Substitutions in a nanobody directed at an MmcQ/YjbR family protein

The target is an MmcQ/YjbR family DNA-binding protein from Bacteroidota.

Target sequence: MEEQYFNEIRKRFCSNATEIEEGKMMSFEAIKYKRKVFAFFTGNKKMVFKLGKEFNPDTQDFDINVFNPYVKRAPFNGWFEVPYSAKEYWPTLTEKSLSLLKSEM

Starting nanobody (VHH), numbered sequentially along the chain: EVQLVESGGGLVQAGGSLRLSCAASGSIDSINTMGWYRQAPGKQRVVVASISFAGFTKYSNSVKGRFTISRDNAKNTVYLQMNSLKPEDTAVYYCWLLENVRIPYWGQGTQVTVSS

Modelled complex:
């Protein structure tokens, strides 16, 4: 369910633009634009998006949190995780993270 | 540059249907969002619907369930199927295309008139 929906999103993005391809972020399945990852799927069955350091998850009306894979380190700056229970936001956030990456390039 | 050409507007009775089309031509980034807004006489322009290059759609509450947006990426064309039309839907409908640039491209508009 969770991974299947991620795979559907990734396939739709990759199928509709040649610059978008599958990839890896660490060991996780990911989506890349021009060789740079902007979203991936974790072993905790969540999607993670690069939304930037200025994005505030506390102002959102859905479950979204800072992505922090480390126990005693600062969070992974500018990356945010969203559980499958908020999957209706996964496509929009994938588009938002892609737009951010394109604007930085 | 990008040029947008709308078609499909006209006069229809309430409860009827129309299908709008908008073809984009020129130098187009395949990663884009296309959509429609409308402007009724004396009113502000309002967004109607949008669809991303990957097929993800958004609708305003006033048209949700009645209008369907779709696109053909090979033709760079967006469509708006408008069903169950109401006199309140009377407006000029404008096509737009947004790349990763902040200012969208706009069409010249097509009139939709719904009579009671």
């Amino acid at each position: 369910m969770e991974e299947q929906y991620f795979n559907e999103i990734r396939k739709r993005f990759c199928s509709n633009a040649t610059e978008i391809e599958e990839g890896k972020m660490m060991s996780f399945e990911a989506i890349k634009y021009k060789r740079k990852v902007f979203a991936f799927f974790t072993g905790n069955k969540k999607m993670v998006f690069k939304l930037g350091k200025e994005f505030n998850p506390d102002t959102q009306d859905f479950d979204i949190n800072v992505f922090n894979p480390y126990v005693k380190r600062a969070p992974f700056n500018g990356w945010f995780e969203v559980p499958y229970s908020a999957k209706e936001y996964w496509p929009t956030l994938t588009e938002k993270s892609l737009s951010l990456l394109k604007s930085e390039m | 540059e990008v040029q947008l050409v709308e078609s499909g507007g006209g006069l229809v009775q309430a409860g009827g249907s129309l299908r709008l089309s908008c073809a984009a031509s020129g130098s187009i980034d395949s990663i884009n969002t296309m959509g429609w807004y409308r402007q009724a006489p004396g009113k502000q322009r309002v967004v109607v619907a949008s669809i991303s290059f990957a097929g993800f759609t958004k609708y305003s509450n006033s048209v949700k369930g009645r209008f369907t947006i779709s696109r053909d990426n090979a033709k760079n064309t967006v469509y708006l199927q408008m069903n169950s039309l109401k006199p309140e839907d009377t407006a000029v409908y404008y096509c737009w295309l947004l790349e990763n640039v902040r200012i969208p491209y706009w069409g010249q508009g097509t009139q939709v008139t719904v009579s009671s």

All structures and binding effects are computational predictions, and none is an experimental measurement.

Trial 1 makes T33S, K58L and E99Q in the starting design, which serves as the current lead. Binder Lys58 in CDR2 grazes target Thr92, while binder Thr33 in CDR1 and Glu99 in CDR3 have no stable contacts. Benchmarked against the current lead, the variant ranks far lower for predicted binding. It has no reliable pose, and the sparse original contacts do not explain why.

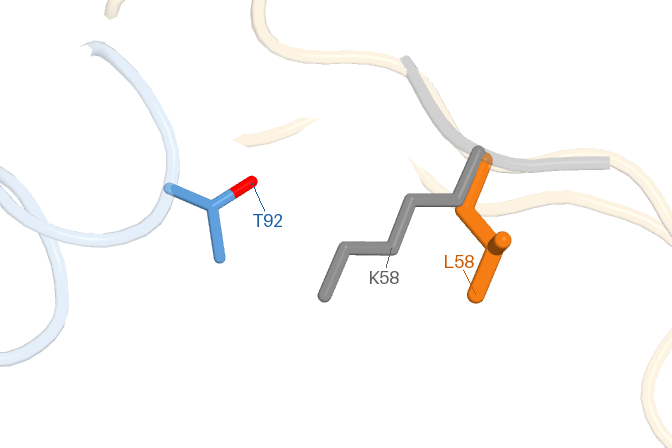
K58L beside target Thr92, with the old side chain in gray, the new one in orange and the target in blue. These views use one predicted model apiece and draw its polar contacts as dashes; the description keeps to bonds found in a majority of the models.

Trial 2 changes CDR2 with S52Q, F53M and F56I. Binder Ser52 hydrogen-bonds to target Glu95. Binder Phe53 lies against target Phe13, Asn16, Ala17, Ile20 and Leu98, and binder Phe56 against target Arg12, Phe13, Pro91 and Glu95. The combination is predicted to be strongly affinity-reducing, and no dependable complex emerges. Removing both rings around target Phe13 is a plausible cause, although no substitution is isolated.

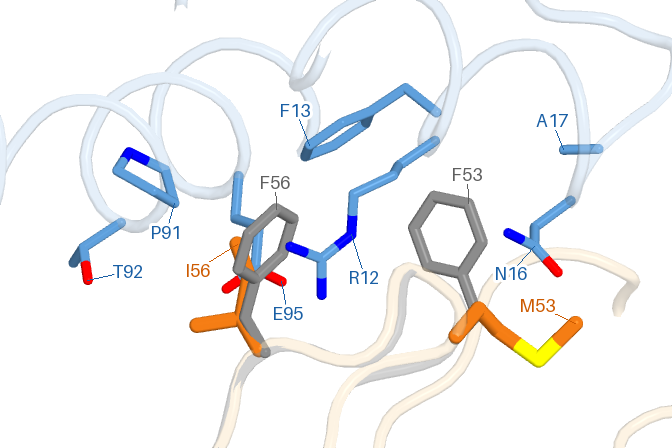
F53M and F56I among target residues including Arg12, Phe13, Asn16 and Pro91.

Trial 3 combines D29N, S52R and N100S. Binder Asp29 in CDR1 forms a salt bridge with target Lys102 while sitting near the like-charged target Glu19. Binder Asn100 in CDR3 rests on the same lysine, and binder Ser52 bonds to target Glu95. With these substitutions, predicted affinity falls sharply. The nanobody cannot be placed reliably, perhaps because the salt bridge is removed or arginine crowds the serine's site.

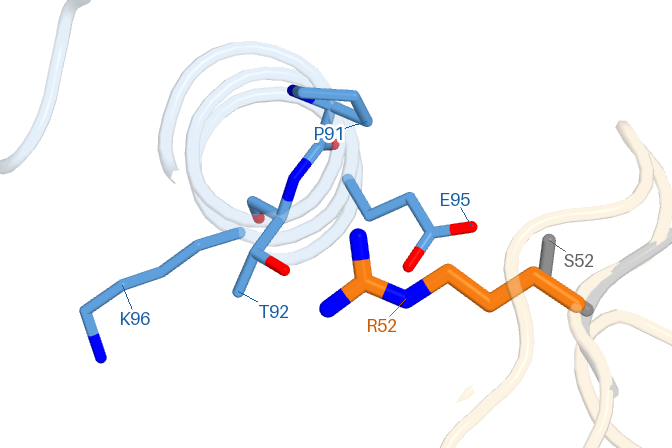
S52R with target Pro91, Thr92, Glu95 and Lys96.

Trial 4 introduces K58L, E99Q and V101G. Of the three binder residues, only Lys58 has a contact, a marginal one with target Thr92. When the set enters the current lead, predicted binding improves, and all three substitutions are carried forward. Binder Leu58 lies against target Tyr89 and Thr92, binder Gln99 makes a backbone hydrogen bond to target Lys102, and the binder Gly101 backbone bonds to target Ser99. Binder Ile31 and Thr33 gain hydrogen bonds to target Lys102 and Glu95, respectively, while binder Asn73 loses one to target Asn16. Leucine plausibly suits the tyrosine ring, and glycine may let CDR3 approach the helix. K58L and E99Q also appear in trial 1, so their value evidently depends on what accompanies them.

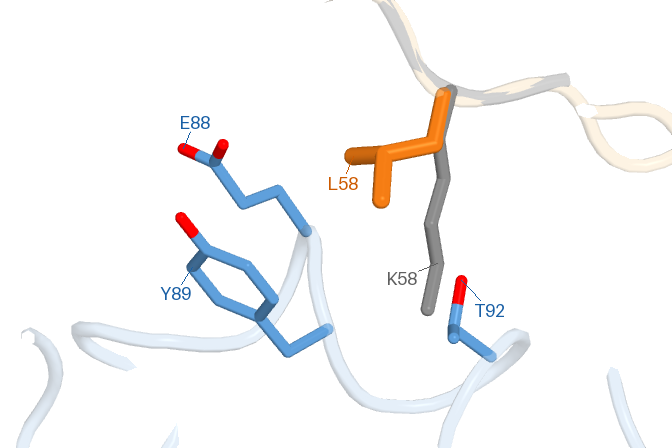
K58L with target Glu88, Tyr89 and Thr92.

Trial 5 tests G55R in CDR2, where binder Gly55 only brushes target Arg12. Against the current lead, the variant ranks lower for predicted binding. Binder Arg55 hydrogen-bonds to target Asn16, but the pose shifts, and the bonds just gained by binder Ile31 and Thr33 disappear. A long, positive side chain near target Arg12 may displace the loop at a cost that the new contacts do not repay.

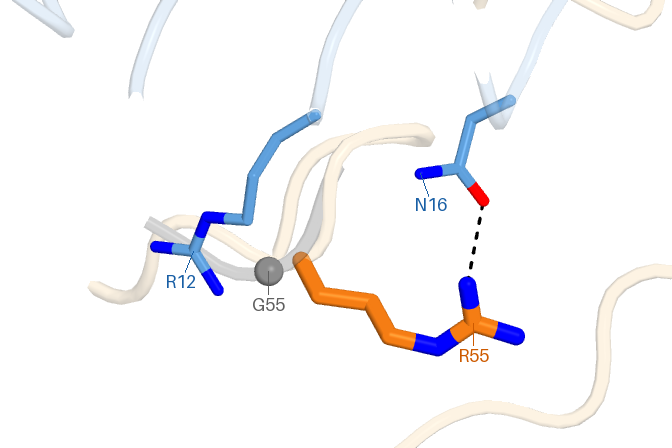
G55R with target Arg12 and Asn16.

Trial 6 tests T33R. In the current lead, binder Thr33 touches and hydrogen-bonds to target Glu95. The substitution is computed to be strongly affinity-reducing and leaves no credible pose. Although arginine complements glutamate in charge, it is probably too long for a site where a short hydroxyl side chain already reaches its partner.

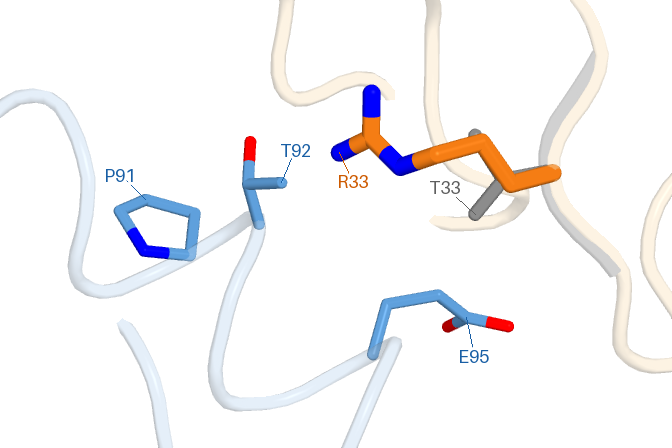
T33R with target Pro91, Thr92 and Glu95.

Trial 7 combines F56L, G101Y and R102H. Binder Phe56 contacts target Ile9, Arg12, Phe13 and Pro91, and binder Gly101 bonds to target Ser99. Binder Arg102 bonds to the backbone of target Leu51 and rests on target Leu100. With these changes, modelled affinity falls steeply, and the binding mode is unresolved. Losing a ring, filling the space beside the glycine and shortening the arginine could each contribute.

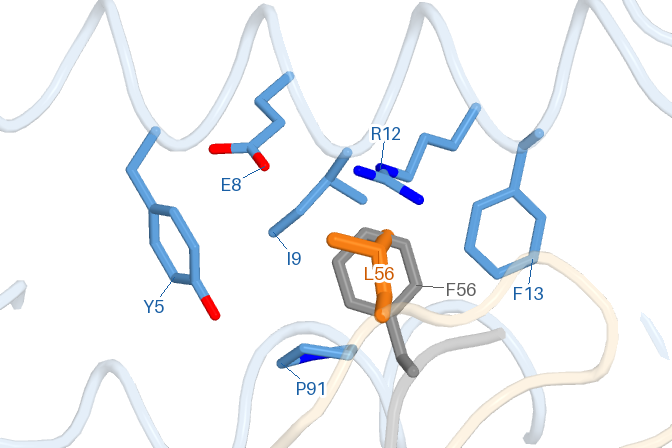
F56L among target residues including Ile9, Arg12, Phe13 and Pro91.

Trial 8 makes D29W, replacing the binder aspartate that pairs with target Lys102. When it is introduced into the current lead, predicted binding declines. Binder Trp29 lies against the lysine, but binder Ile31 and Asn100 no longer pack there. The added nonpolar surface appears to be a poor exchange for the salt bridge.

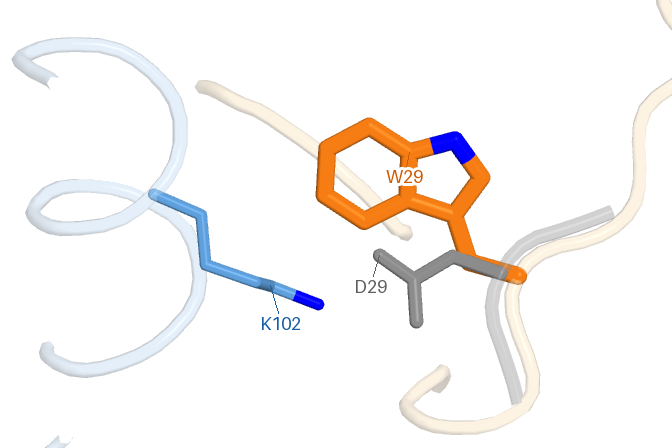
D29W with target Lys102.

Trial 9 tests G101F alone, at the CDR3 glycine whose backbone bonds to target Ser99. Compared with the current lead, the variant ranks far lower for predicted binding. No reliable pose is found. Such a close backbone approach probably leaves no room for a ring, which would also fit the tyrosine in trial 7.

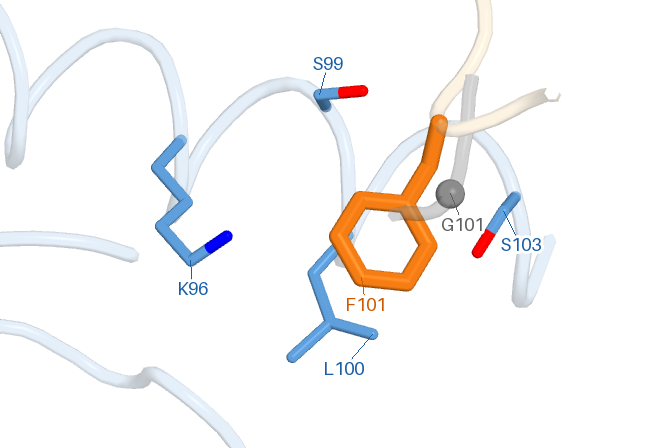
G101F with target Lys96, Ser99, Leu100 and Ser103.

Trial 10 makes G55E at the binder glycine that skims target Arg12. In the modelled complex, this is an affinity-reducing change. Binder Glu55 hardly reaches the arginine and forms no salt bridge. Binder Asn100 gains a hydrogen bond to target Lys102, but binder Ile31 loses its own, and binder Ala54 and Leu98 lose packing contacts. Since side chains of both charges fare worse, the loop may depend on the small size or backbone freedom of glycine.

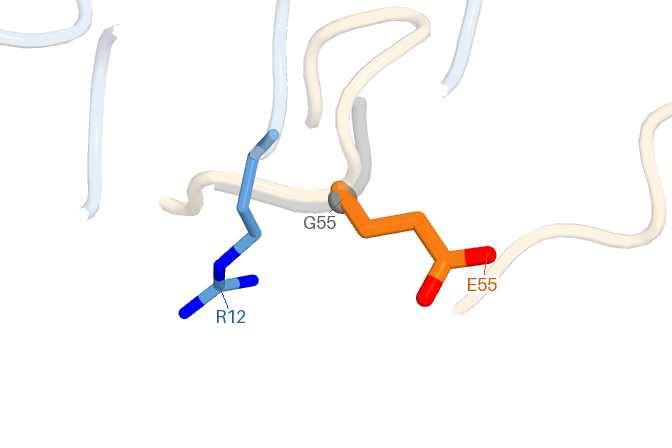
G55E with target Arg12.

Trial 11 combines N32H, L58V and L98G. Binder Asn32 in CDR1 grazes target Glu95, binder Leu58 contacts target Tyr89 and Thr92, and binder Leu98 in CDR3 rests on target Ser99. With the three in place, predicted affinity falls sharply. None of the new residues keeps a stable contact, the pose shifts, and binder Thr33 and Phe53 lose interactions with target Glu95. Shortening both leucines may remove support for the interface, though the histidine could also play a part.

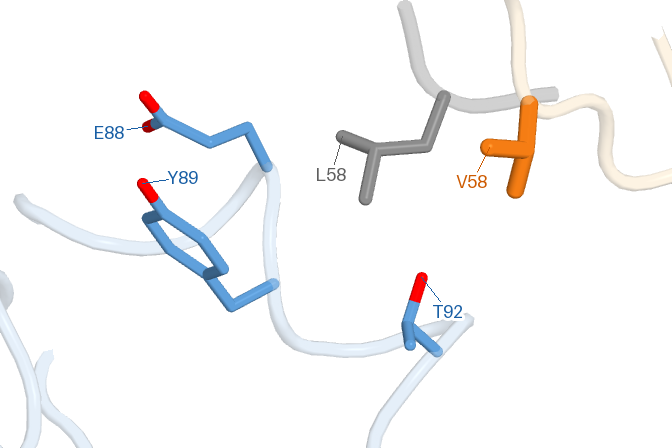
L58V with target Glu88, Tyr89 and Thr92.

Trial 12 introduces I31W, L58T and N100Q. Binder Ile31 sits among target Ala17, Tyr33, Leu98 and Lys102, and binder Leu58 meets target Tyr89 and Thr92. Binder Asn100 makes a backbone hydrogen bond to target Ser99 and touches target Lys102 and Ser103. When these substitutions enter the current lead, computed binding declines severely, with no dependable pose. Tryptophan may overfill the isoleucine's site and threonine may offer too little nonpolar surface, but the effects cannot be separated.

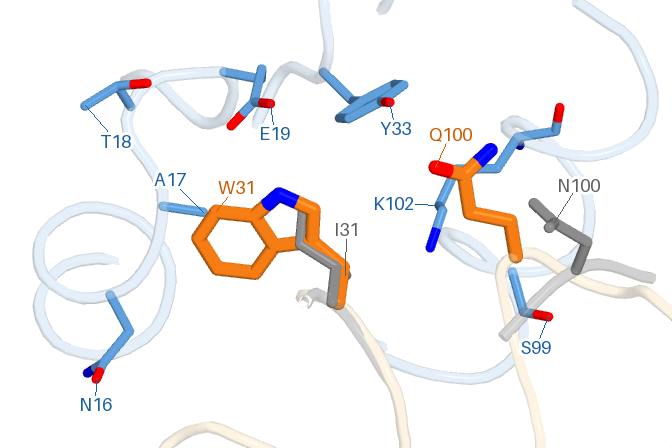
I31W and N100Q among target residues including Ala17, Tyr33, Ser99 and Lys102.

Trial 13 tests D29V at the binder aspartate that bridges to target Lys102. Benchmarked against the current lead, the variant ranks lower for predicted binding. Binder Val29 scarcely meets the lysine, and the other contacts are unchanged. Together with D29W, this suggests that the position contributes through its negative charge.

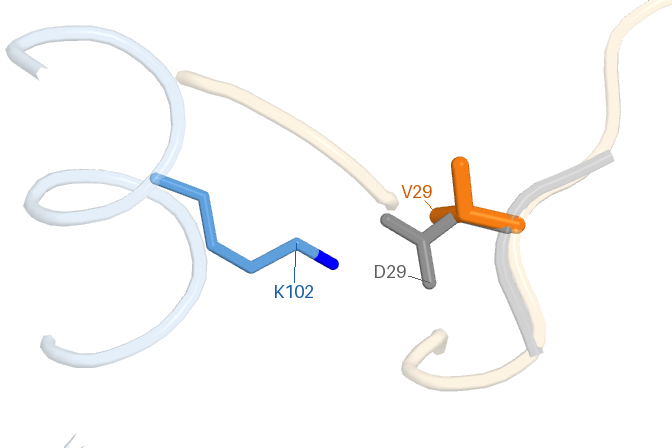
D29V with target Lys102.

Trial 14 combines F53P, F56Y and L58F in CDR2. Binder Phe53 contacts target Phe13, Asn16, Ile20 and Glu95, binder Phe56 also adjoins target Phe13, and binder Leu58 covers target Tyr89 and Thr92. The set is predicted to be strongly affinity-reducing, and the nanobody has no well-defined placement. Proline removes a ring and constrains the backbone, but either of the other substitutions could also be responsible.

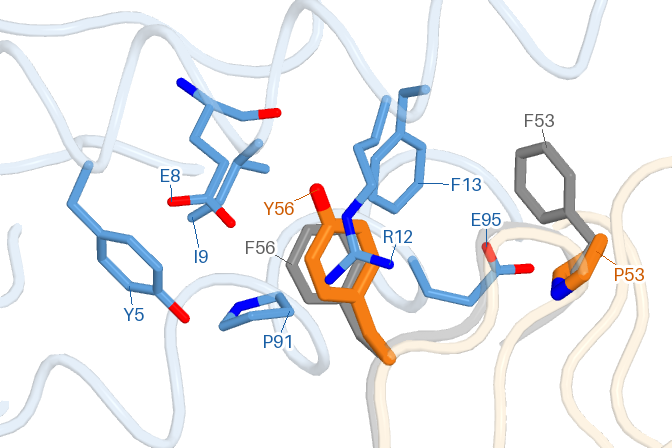
F56Y and F53P among target residues including Ile9, Phe13, Pro91 and Glu95.

Trial 15 makes F56Q alone. Binder Phe56 occupies the patch formed by target Ile9, Arg12, Phe13 and Pro91. With glutamine there, expected affinity falls steeply, and no credible complex results. A flexible polar amide probably cannot replace a flat hydrophobic ring on this largely nonpolar surface.

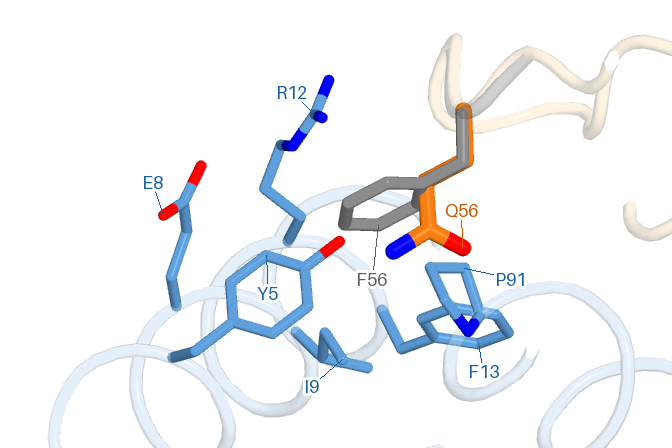
F56Q among target residues including Ile9, Arg12, Phe13 and Pro91.

Trial 16 tests F56Y, adding a hydroxyl to the same binder ring beside target Ile9 and Pro91. When it is introduced into the current lead, predicted binding declines severely. The pose is again unresolved, so aromatic character alone seems insufficient. The site may be too tight for the hydroxyl, or may bury it without a partner.

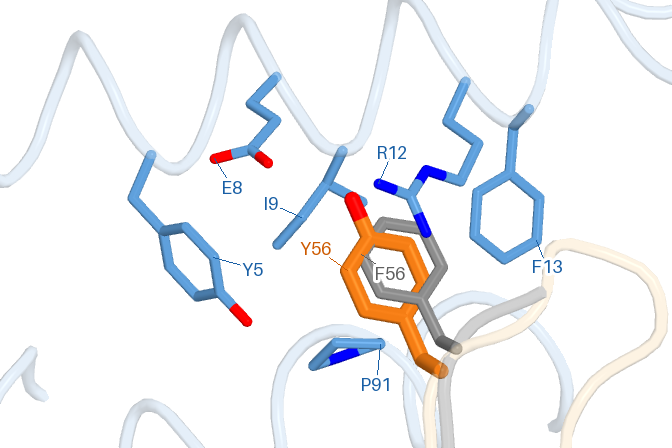
F56Y with target Tyr5, Glu8, Ile9, Arg12, Phe13 and Pro91.

Trial 17 tests F53Y, adding a hydroxyl to the binder ring that contacts target Phe13, Asn16, Ile20 and Glu95. The variant ranks higher for predicted binding than the current lead and replaces it. Binder Tyr53 hydrogen-bonds to the backbone of target Phe13 and lies against target Phe13, Asn16, Ala17 and Glu95. Binder Asn100 exchanges its contact with target Lys102 for a bond to the target Ser103 backbone. The hydroxyl probably helps here because it finds an acceptor while the ring keeps most of its packing.

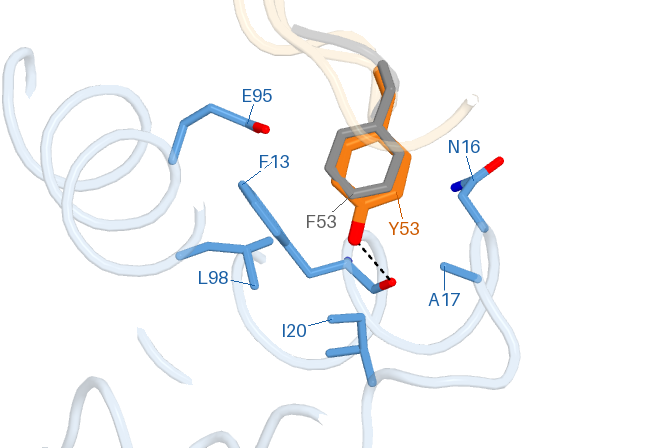
F53Y with target Phe13, Asn16, Ala17, Ile20, Glu95 and Leu98.

Trial 18 combines T33S and S52T with the reversion Y53F. Binder Thr33 hydrogen-bonds to target Glu95, binder Ser52 touches the same glutamate, and binder Tyr53 bonds to the target Phe13 backbone. The combination is predicted to be affinity-enhancing and becomes the current lead. Binder Ser33 engages target Glu95 through both side chain and backbone, binder Thr52 rests against it, and binder Asn32 and Phe53 add backbone hydrogen bonds to it. The restored phenylalanine also regains target Ile20. A closer fit around the glutamate may outweigh the lost tyrosine bond, although no single substitution can be credited. T33S, part of the unfavorable set in trial 1, is evidently acceptable in this setting.

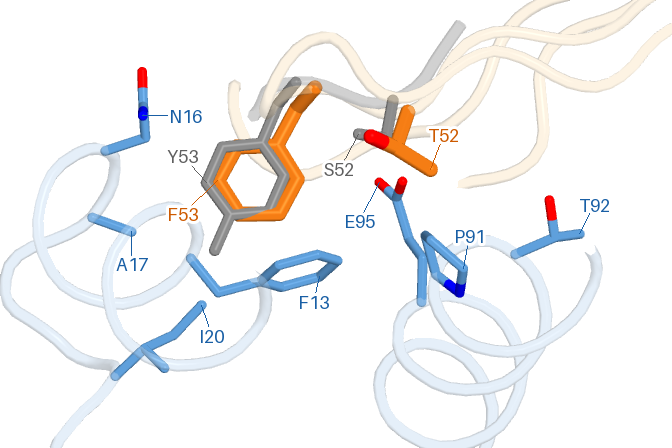
Y53F and S52T among target residues including Phe13, Ile20, Thr92 and Glu95.

Trial 19 introduces I31W, F56Y and L58F. Binder Ile31 lies against target Ala17, Tyr33 and Leu98, binder Phe56 against target Ile9, Arg12, Phe13 and Pro91, and binder Leu58 against target Glu88, Tyr89 and Thr92. With all three enlarged, predicted affinity falls sharply. The nanobody adopts a different pose, in which its Trp31 meets target Glu95 and Ser99, its Tyr56 moves toward target Asn16, and its Phe58 takes over much of the former Phe56 site. The larger side chains apparently do not all fit the earlier arrangement.

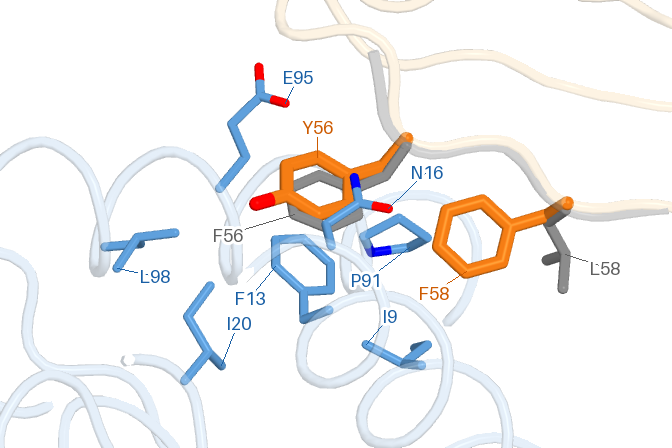
F56Y and L58F among target residues including Ile9, Phe13, Asn16 and Pro91.

The best design overall comes from trial 18 and differs from the start by T33S, S52T, K58L, E99Q and V101G. It ranks far above the starting design for predicted binding, and its interface is modelled with confidence.

Final sequence: EVQLVESGGGLVQAGGSLRLSCAASGSIDSINSMGWYRQAPGKQRVVVASITFAGFTLYSNSVKGRFTISRDNAKNTVYLQMNSLKPEDTAVYYCWLLQNGRIPYWGQGTQVTVSS

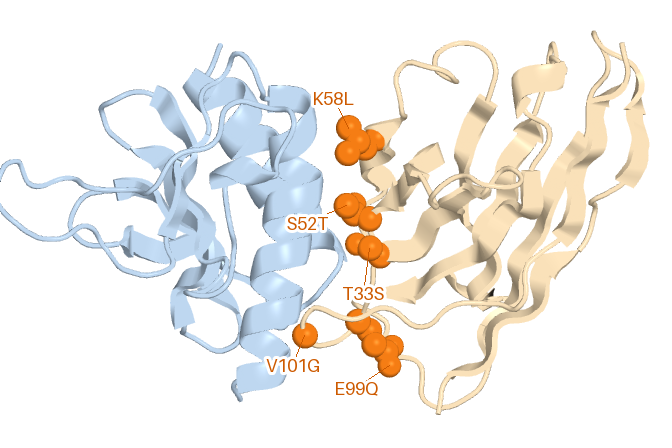
The whole final complex, with the target in pale blue, the binder in pale orange and the side chains that differ from the start as orange spheres.

The predictions favor a binder that places two aromatic rings around target Phe13. Binder position 56 prefers phenylalanine to every replacement tried, whereas position 53 accepts phenylalanine or tyrosine. Medium-sized aliphatic residues flank this core, with binder Ile31 against target Ala17, Tyr33 and Leu98, and binder Leu58 against target Glu88, Tyr89 and Thr92. The evidence for these two comes only from combined substitutions.

On the polar side, the predictions favor small hydroxyl residues at binder positions 33 and 52, alongside backbone hydrogen bonds to target Glu95. They also favor binder Asp29 opposite target Lys102, glycine at binder position 55, and binder Gly101 where CDR3 meets target Ser99. Binder Arg102 reaches target Leu51 and Leu100, and framework Lys64 forms a salt bridge with target Glu88, though neither is tested alone. The changes to avoid in the binder are polar groups at position 56, hydrophobic replacements at 29, long charged side chains at 33 or 55, rings at 101 and, less certainly, bulky residues at 31 or 52.